# Side-chain changes in a minibinder against an archaeal FAD-binding protein

The target is an FAD-binding FR-type domain-containing protein from Archaea.

Target sequence: MLMNKPFTVIKIIQETSNVRTLQFKLNEPLEFKPGQFIMIGKDLNIKGETKKIKRAFSISSQPSDKDYVEITVKKEDKGLFTPVIFEQKENDSLEVSGPFGQFIYKDNLLNDYENIFLIAGGTGIAPLRSMYNHILTNKIKLNISLLYSTKTPEQIIYRKELETLKEAHENFKPTVTITKPEESKEPWDKKKGRISKDLINENLNNLEKTVFFICGPPEMVESTVTFLKELNATNEQIKVEKW

Starting binder sequence: MSLDEQEGNVFLKNAGEPDELVVYAENKDFEAARKFAEKFLRRNPGYELKSKPRQEGEVVKVFLRKKR

A model of the two together, with the target as the first chain:
Amino acid sequence: MLMNKPFTVIKIIQETSNVRTLQFKLNEPLEFKPGQFIMIGKDLNIKGETKKIKRAFSISSQPSDKDYVEITVKKEDKGLFTPVIFEQKENDSLEVSGPFGQFIYKDNLLNDYENIFLIAGGTGIAPLRSMYNHILTNKIKLNISLLYSTKTPEQIIYRKELETLKEAHENFKPTVTITKPEESKEPWDKKKGRISKDLINENLNNLEKTVFFICGPPEMVESTVTFLKELNATNEQIKVEKW
Amino acid sequence: MSLDEQEGNVFLKNAGEPDELVVYAENKDFEAARKFAEKFLRRNPGYELKSKPRQEGEVVKVFLRKKR
């Protein structure tokens, strides 16, 4: 467990027009499980007072990446903290505390499940990326379905990585659904619309052997849980993280 | 709407299960965790304590759940 430790930004990746991945150098071990988050902190001058502001960000990298840890951040222009994150440059420092969180992939899921079904809205894909990369890198015997909802093709986070992993791994099956294709300059001829019971069912194999991890906006998470219960998933099969 | 509340060294997050929340207090601060949880429960009468505050390492946790 780390408390307010300075970590150096060593890489910044522009994922979309308003989403970035920040990579921090690990100078101290950070022992975490896929799905956990860290608190990122910085002293800010707010109305003439210096205050420490901290916010939670899911770890988007996998535990096997021993030399760094990553977070993926959407800029909220009217937010207190994410604009500050977007001002950071390589060699800048932010305080790190963690890990925290109960939304966790555990290897003992293999005792009960053959399939892991990851359901993401927007930046909710970040903790799920930690999970699918962990599973794929360690050749864990799980079939991975990813159902990822975002507004436009331009807003698909990790798009090239997802395409590469799909080609490289028979047990990784990502499906992206675009909810506002009319707002895009890129034509989209694949899945459209919000996460629905039908879309979940199309990508579901052997419900009883499937565990579900859902992360995204509260309304998307709540409706997805409702759909899963209508499909007869049990409470033990459903894990959630709302923003 | 957001359930993402924070006050000093205390913050609220989902607990991984539907209908559950967890209060984290840094620096082994049981009193801060308890006070935050009590304030939340007064503002949100549909929730209740799931467990007593407990320490895991440098952090105190308080689990909350929706009433049935």

All structures and changes in binding described here are computed predictions rather than measurements.

## Lys13Glu

Lys13, on the binder's second strand, rests against target Phe37 and Ala56. With Lys13Glu, the binder is predicted to hold the target more loosely than the starting design, which remains the current lead. Glutamate keeps Phe37 but loses Ala56, perhaps because a shorter, negatively charged side chain suits this nonpolar patch poorly.

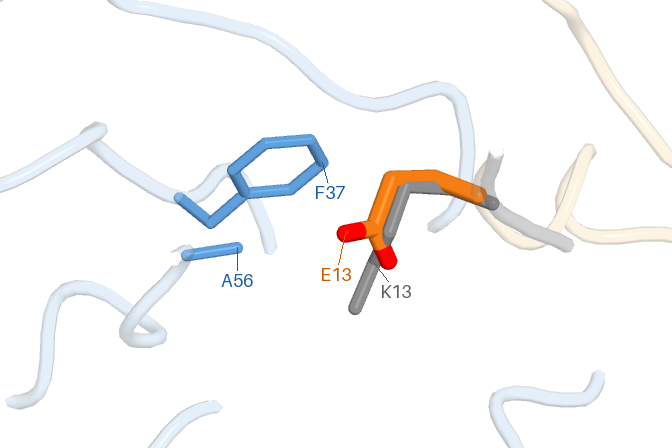
Lys13Glu near Phe37 and Ala56, with the old side chain gray, the new one orange and target residues blue. Here and below, any dashes link polar atoms that lie close in one sampled model; the description keeps to bonds found in a majority of the models.

## Lys13Met and Glu26Gln

This variant pairs Lys13Met with Glu26Gln on the third strand, where glutamate touches target Met3 and forms a salt bridge with target Lys54. Together they make for a worse predicted binder. Methionine preserves lysine's packing, while glutamine keeps Met3 and adds target Phe100. Gln26 and binder Asn9 both hydrogen-bond to Lys54, but may not make up for the lost charge pairing.

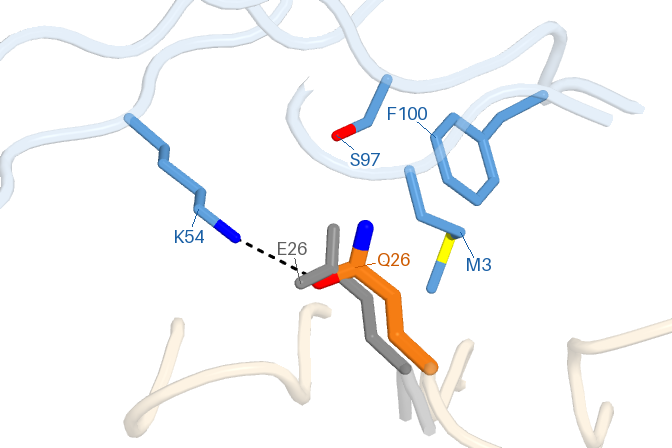
Glu26Gln with target Met3, Lys54, Ser97 and Phe100.

## Tyr24Thr and Glu58Trp

Tyr24, on the third strand, lies against target Phe100 and hydrogen-bonds to Gln102 and the Gly101 backbone; the binder's loop residue Glu58 grazes target Met1 and Met3. Introducing Tyr24Thr and Glu58Trp sharply lowers predicted affinity. The variant cannot be placed reliably on the target. Threonine probably lacks tyrosine's reach, though the bulky tryptophan may also interfere.

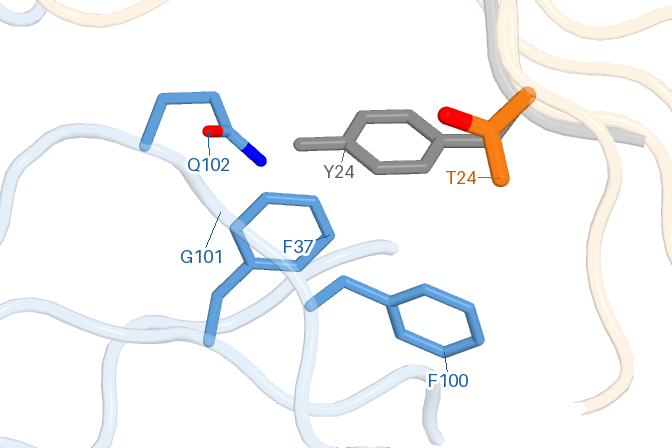
Tyr24Thr, overlaid on the earlier design's pose, with target Phe37, Phe100, Gly101 and Gln102.

## Phe11Leu and Tyr24Trp

Phe11, on the second strand, nestles among target Phe37, Met39 and Phe100. When Phe11Leu accompanies Tyr24Trp, the predicted outlook for binding is strongly negative. Leucine reaches only Phe37, and tryptophan covers Phe100 and Gly101 without tyrosine's hydrogen bonds. Either loss could account for the result.

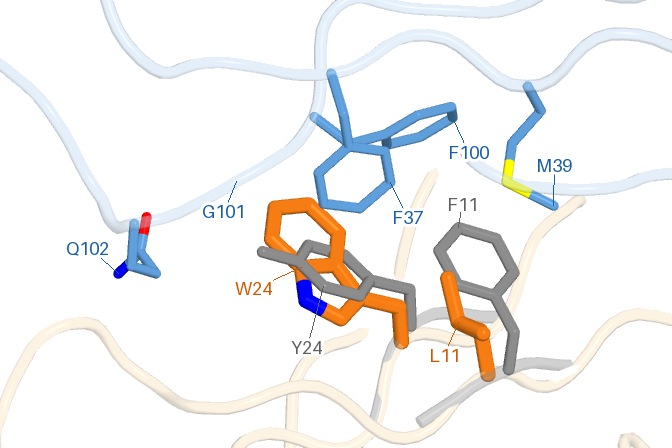
Tyr24Trp and Phe11Leu with target Phe37, Met39, Phe100, Gly101 and Gln102.

## Pro18Ile

Pro18 sits in a binder loop against target Val240. The prediction places Pro18Ile above the current lead, and the change is carried forward. Isoleucine leaves Val240 for target Val225, Asn235 and Ile238. Its branched hydrocarbon probably fills this largely nonpolar site between helices and a strand better than proline's compact ring.

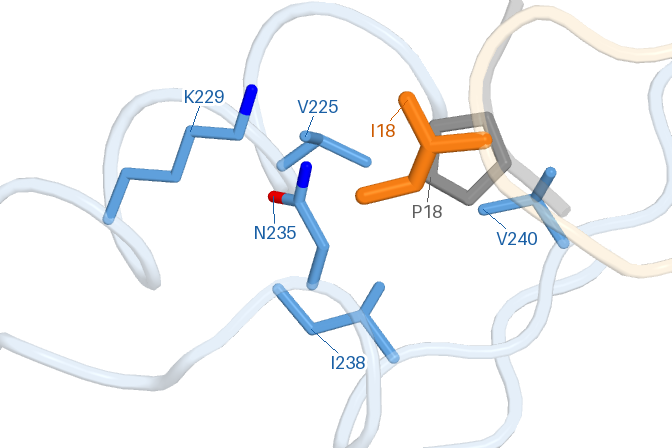
Pro18Ile with target Val225, Lys229, Asn235, Ile238 and Val240.

## Gly16Ile

In the same loop, Gly16 makes a backbone-to-backbone hydrogen bond with target Val240. After Gly16Ile, modelled binding deteriorates severely, and no dependable binding arrangement emerges. Glycine allows close approach and unusual backbone angles, either of which a branched side chain could prevent.

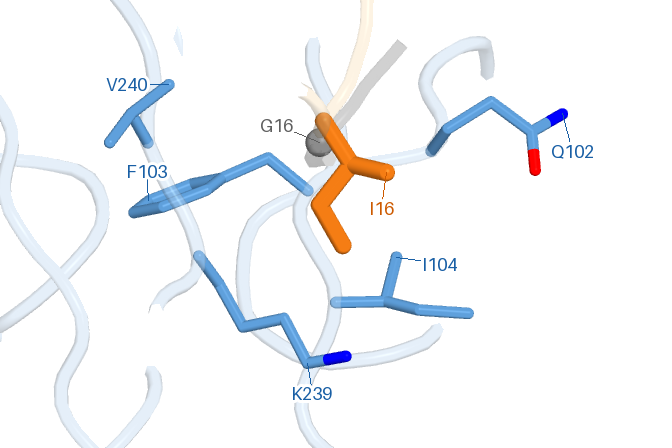
Gly16Ile with target Gln102, Phe103, Ile104, Lys239 and Val240.

## Ile18Leu and Tyr24Ser

Ile18 contacts target Val225, Asn235 and Ile238, while Tyr24 engages target Phe100 and Gly101. With Ile18Leu and Tyr24Ser, the binder is expected to be much looser than the current lead. Leucine retains isoleucine's partners and adds Val240, and binder Leu3 picks up target Lys242. Serine, however, makes no lasting contact, so the missing aromatic ring is the likelier cause.

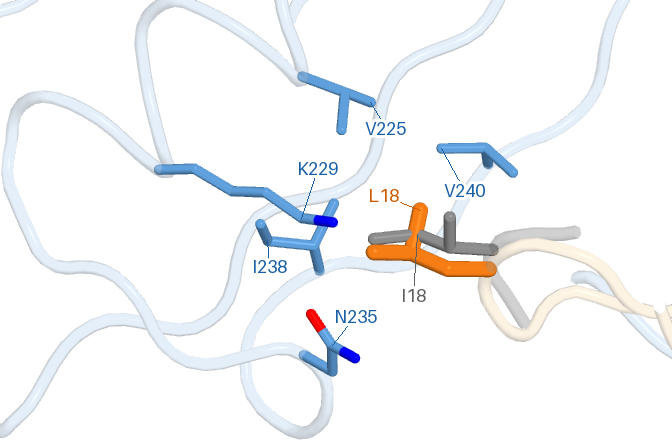
Ile18Leu with target Val225, Lys229, Asn235, Ile238 and Val240.

## Tyr24Val and Glu26Val

Tyr24Val and Glu26Val replace the third-strand residues facing target Phe100 and Gly101, and Met3 and Lys54, respectively. They make for a far worse predicted binder, whose placement on the target is uncertain. Valine suits strands, but it offers neither an aromatic surface nor a charge, which may leave this strand poorly anchored.

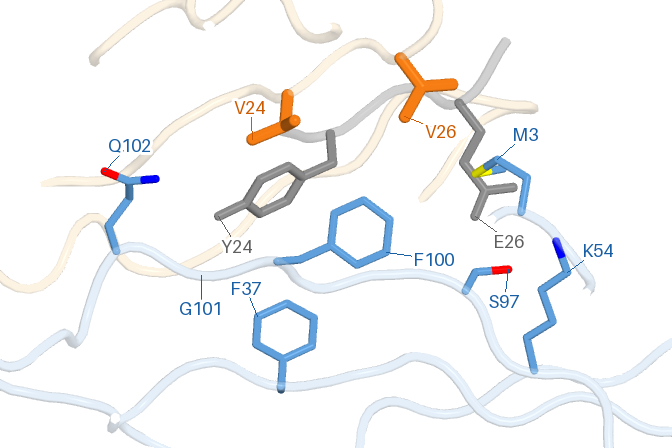
Glu26Val and Tyr24Val with target Met3, Phe37, Lys54, Ser97, Phe100, Gly101 and Gln102.

## Phe11His and Arg68Gln

Phe11 contacts target Phe37, Met39 and Phe100, whereas the binder's terminal Arg68 only brushes target Asn235. Introducing Phe11His and Arg68Gln lowers predicted affinity. Histidine retains only Met39 and glutamine has no persistent partner, although binder Asn9 gains a hydrogen bond to target Lys54. The smaller, more polar ring probably fits the hydrophobic cluster less well.

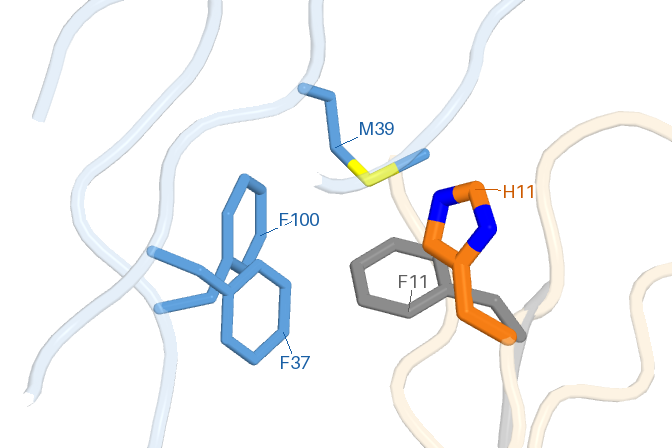
Phe11His with target Phe37, Met39 and Phe100.

## Ile18Gly and Lys61Glu

Ile18Gly removes the side chain lodged against target Val225, Asn235 and Ile238, and Lys61Glu reverses a sixth-strand charge that lightly touches target Gln102. The predicted outlook is strongly negative, and the complex has no well-defined geometry. An emptied hydrophobic site and a floppier loop are plausible causes, but the charge reversal may contribute.

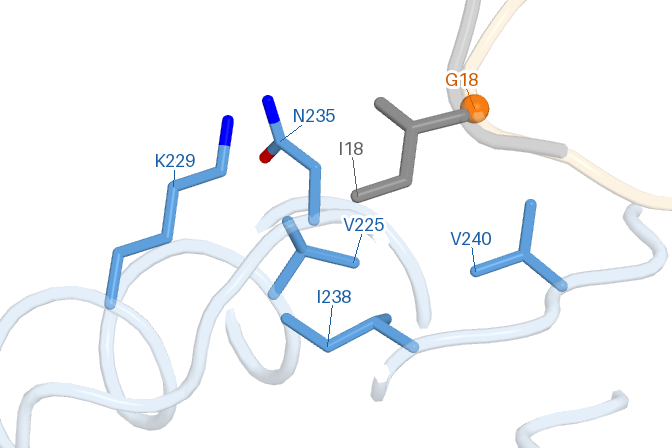
Ile18Gly with target Val225, Lys229, Asn235, Ile238 and Val240.

## Asn14Thr and Val23Ile

Asn14, on the second strand, touches target Glu241 and Lys242 and hydrogen-bonds to the latter's backbone; Val23, on the third, has no regular target partner. The prediction puts Asn14Thr with Val23Ile above the current lead, and both are retained. Threonine stays against Lys242, while isoleucine remains off the interface. The contacts do not explain the gain; threonine's preference for strands or better packing within the binder might.

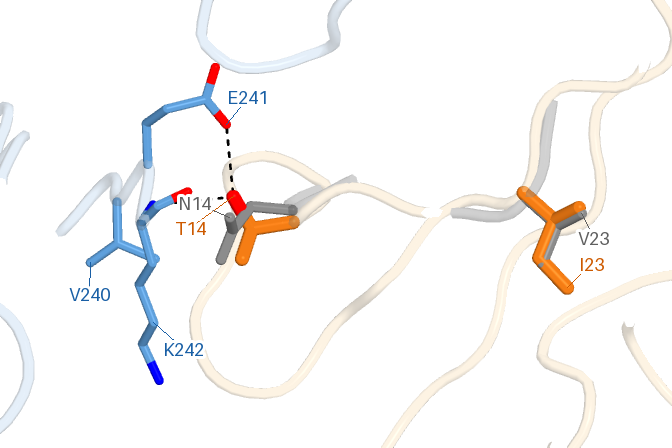
Asn14Thr and Val23Ile with target Val240, Glu241 and Lys242.

## Lys13Gln

In the current lead, Lys13 rests on target Phe37. After Lys13Gln, modelled binding deteriorates, and the change is set aside. Glutamine still touches Phe37, so the contacts offer no explanation, though lysine's charge or longer hydrocarbon stem may help in this setting.

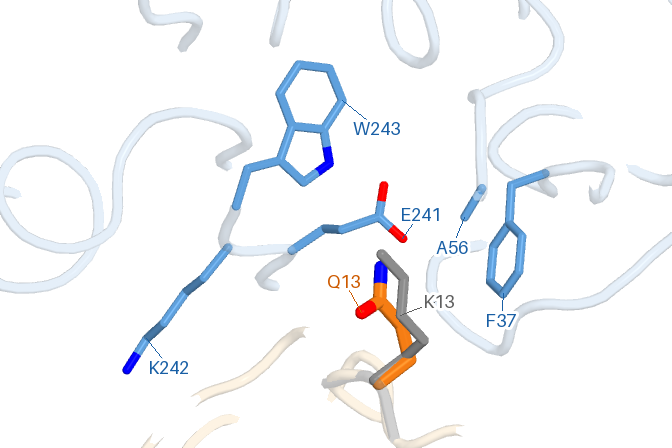
Lys13Gln with target Phe37, Ala56, Glu241, Lys242 and Trp243.

## Asp4Leu and Lys13Gln

Here Lys13Gln, beside target Phe37, is joined by Asp4Leu on the first strand, where aspartate skims target Lys242 and Trp243. The resulting binder is predicted to be tighter and becomes the current lead. Leucine itself only grazes Lys242, and Gln13 keeps Phe37. However, binder Met1 now meets target Glu241 and Trp243, and binder Leu3 gains Phe37 as Tyr24 loses it. Since Lys13Gln alone is unfavorable, Asp4Leu appears responsible, perhaps by settling the binder's amino terminus against the target.

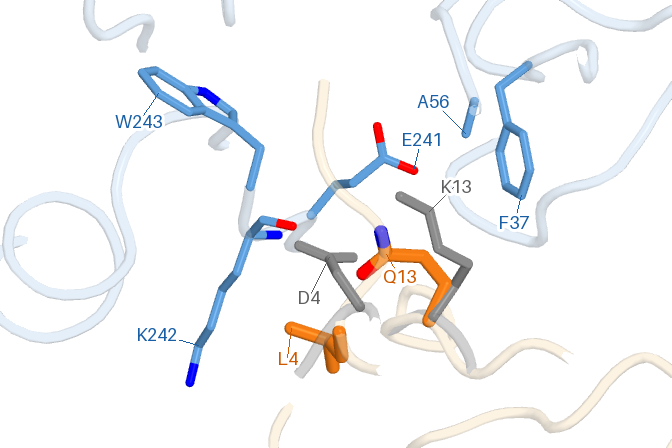
Lys13Gln and Asp4Leu with target Phe37, Ala56, Glu241, Lys242 and Trp243.

## Gln6Glu and Glu26Gln

Gln6, on the first strand, hydrogen-bonds to the backbone of target Lys54, whose side chain pairs with binder Glu26. Gln6Glu with Glu26Gln makes for a much worse predicted binder. Glu6 trades its backbone bond for a salt bridge with target Arg55, Gln26 keeps target Met3 but only hydrogen-bonds to Lys54, and binder Ala15 leaves target Gln102. Net charge is unchanged, which suggests that the placement of these groups around Lys54 matters.

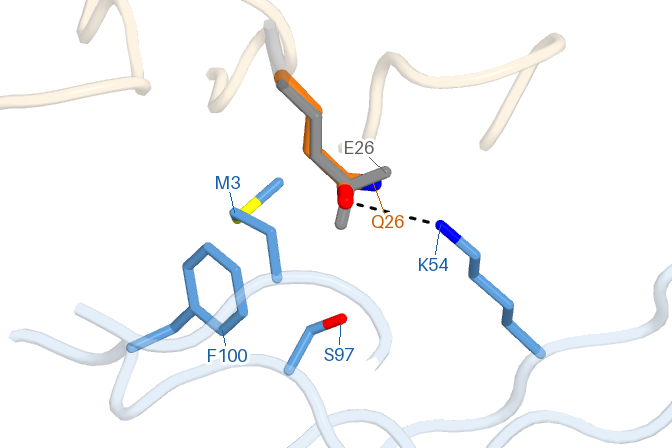
Glu26Gln with target Met3, Lys54, Ser97 and Phe100.

## Ile18Val

Ile18Val shortens the loop side chain that meets target Val225, Asn235 and Ile238. Predicted affinity stays about the same, and the current lead keeps isoleucine. Valine loses Asn235 but holds Val225 and Ile238, suggesting that the nonpolar partners matter most.

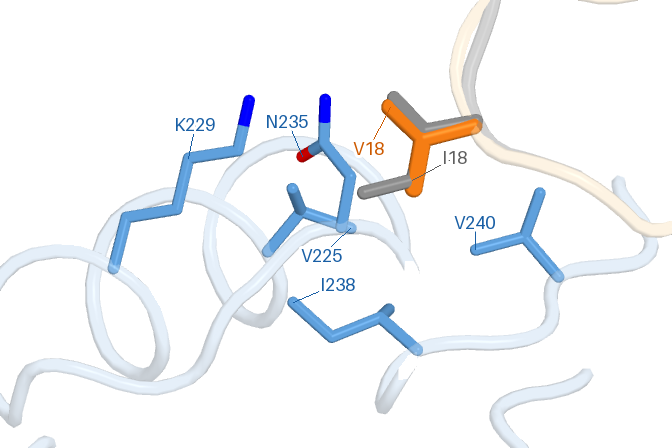
Ile18Val with target Val225, Lys229, Asn235, Ile238 and Val240.

## Leu3Phe and Lys39Arg

Leu3, in the binder's amino-terminal loop, sits against target Phe37, Met39 and Ala56; binder Lys39, on the first helix, has no sustained target contact. For Leu3Phe with Lys39Arg, the predicted outlook is negative. Phenylalanine keeps leucine's partners, and arginine stays off the interface. Yet binder Met1 loses target Glu241, Gln6 its bond to Lys54, and Gln13 its contact with Phe37. The larger ring may displace its neighbors, although the two changes are not separated.

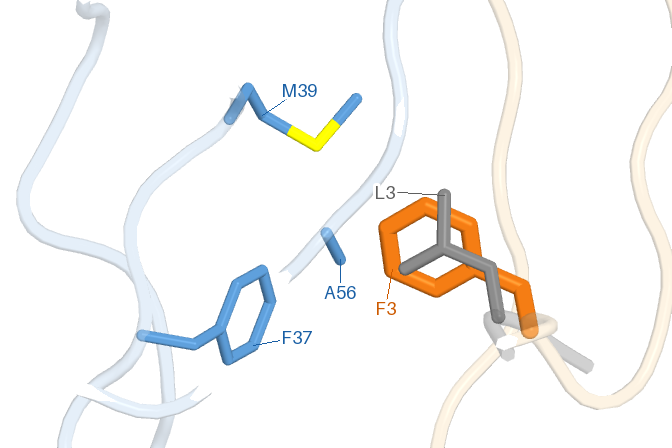
Leu3Phe with target Phe37, Met39 and Ala56.

## The final design

The best design carries Asp4Leu, Lys13Gln, Asn14Thr, Pro18Ile and Val23Ile. It is predicted to bind far better than the starting design, with a confidently modelled interface.

Final binder sequence: MSLLEQEGNVFLQTAGEIDELVIYAENKDFEAARKFAEKFLRRNPGYELKSKPRQEGEVVKVFLRKKR

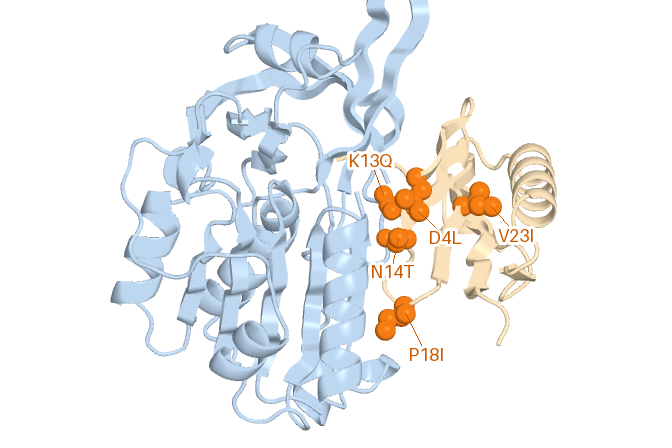
The whole final complex, with the target pale blue, the binder pale orange and side chains that differ from the start as orange spheres.

## What the target asks of a binder

The predictions favor hydrophobic cover over target Phe37, Met39 and Phe100, supplied by binder Phe11 with help from Leu3 and Val59. Binder Tyr24 adds a ring against Phe100 and hydrogen bonds to target Gly101 and Gln102. Every variant replacing it fares far worse, though each also carries a second change.

Along the target strand from Ile238 to Lys242, the favored binder has glycine at 16 for backbone pairing with Val240, glutamate at 17 opposite Lys239, and isoleucine or valine at 18 against Val225 and Ile238. Its Thr14, introduced together with Ile23, hydrogen-bonds to the Lys242 backbone in the final model. Target Lys54 appears best served by a neutral amide at binder position 6 and a carboxylate at 26. Leucine at 4 is preferred to aspartate alongside Gln13, apparently through the contacts of its neighbors.

The predictions argue against a bulky residue at binder position 16 and an acid at 13. Less directly, they discourage smaller or more polar side chains at 11, glycine at 18, a neutral residue at 26 and a larger ring at 3.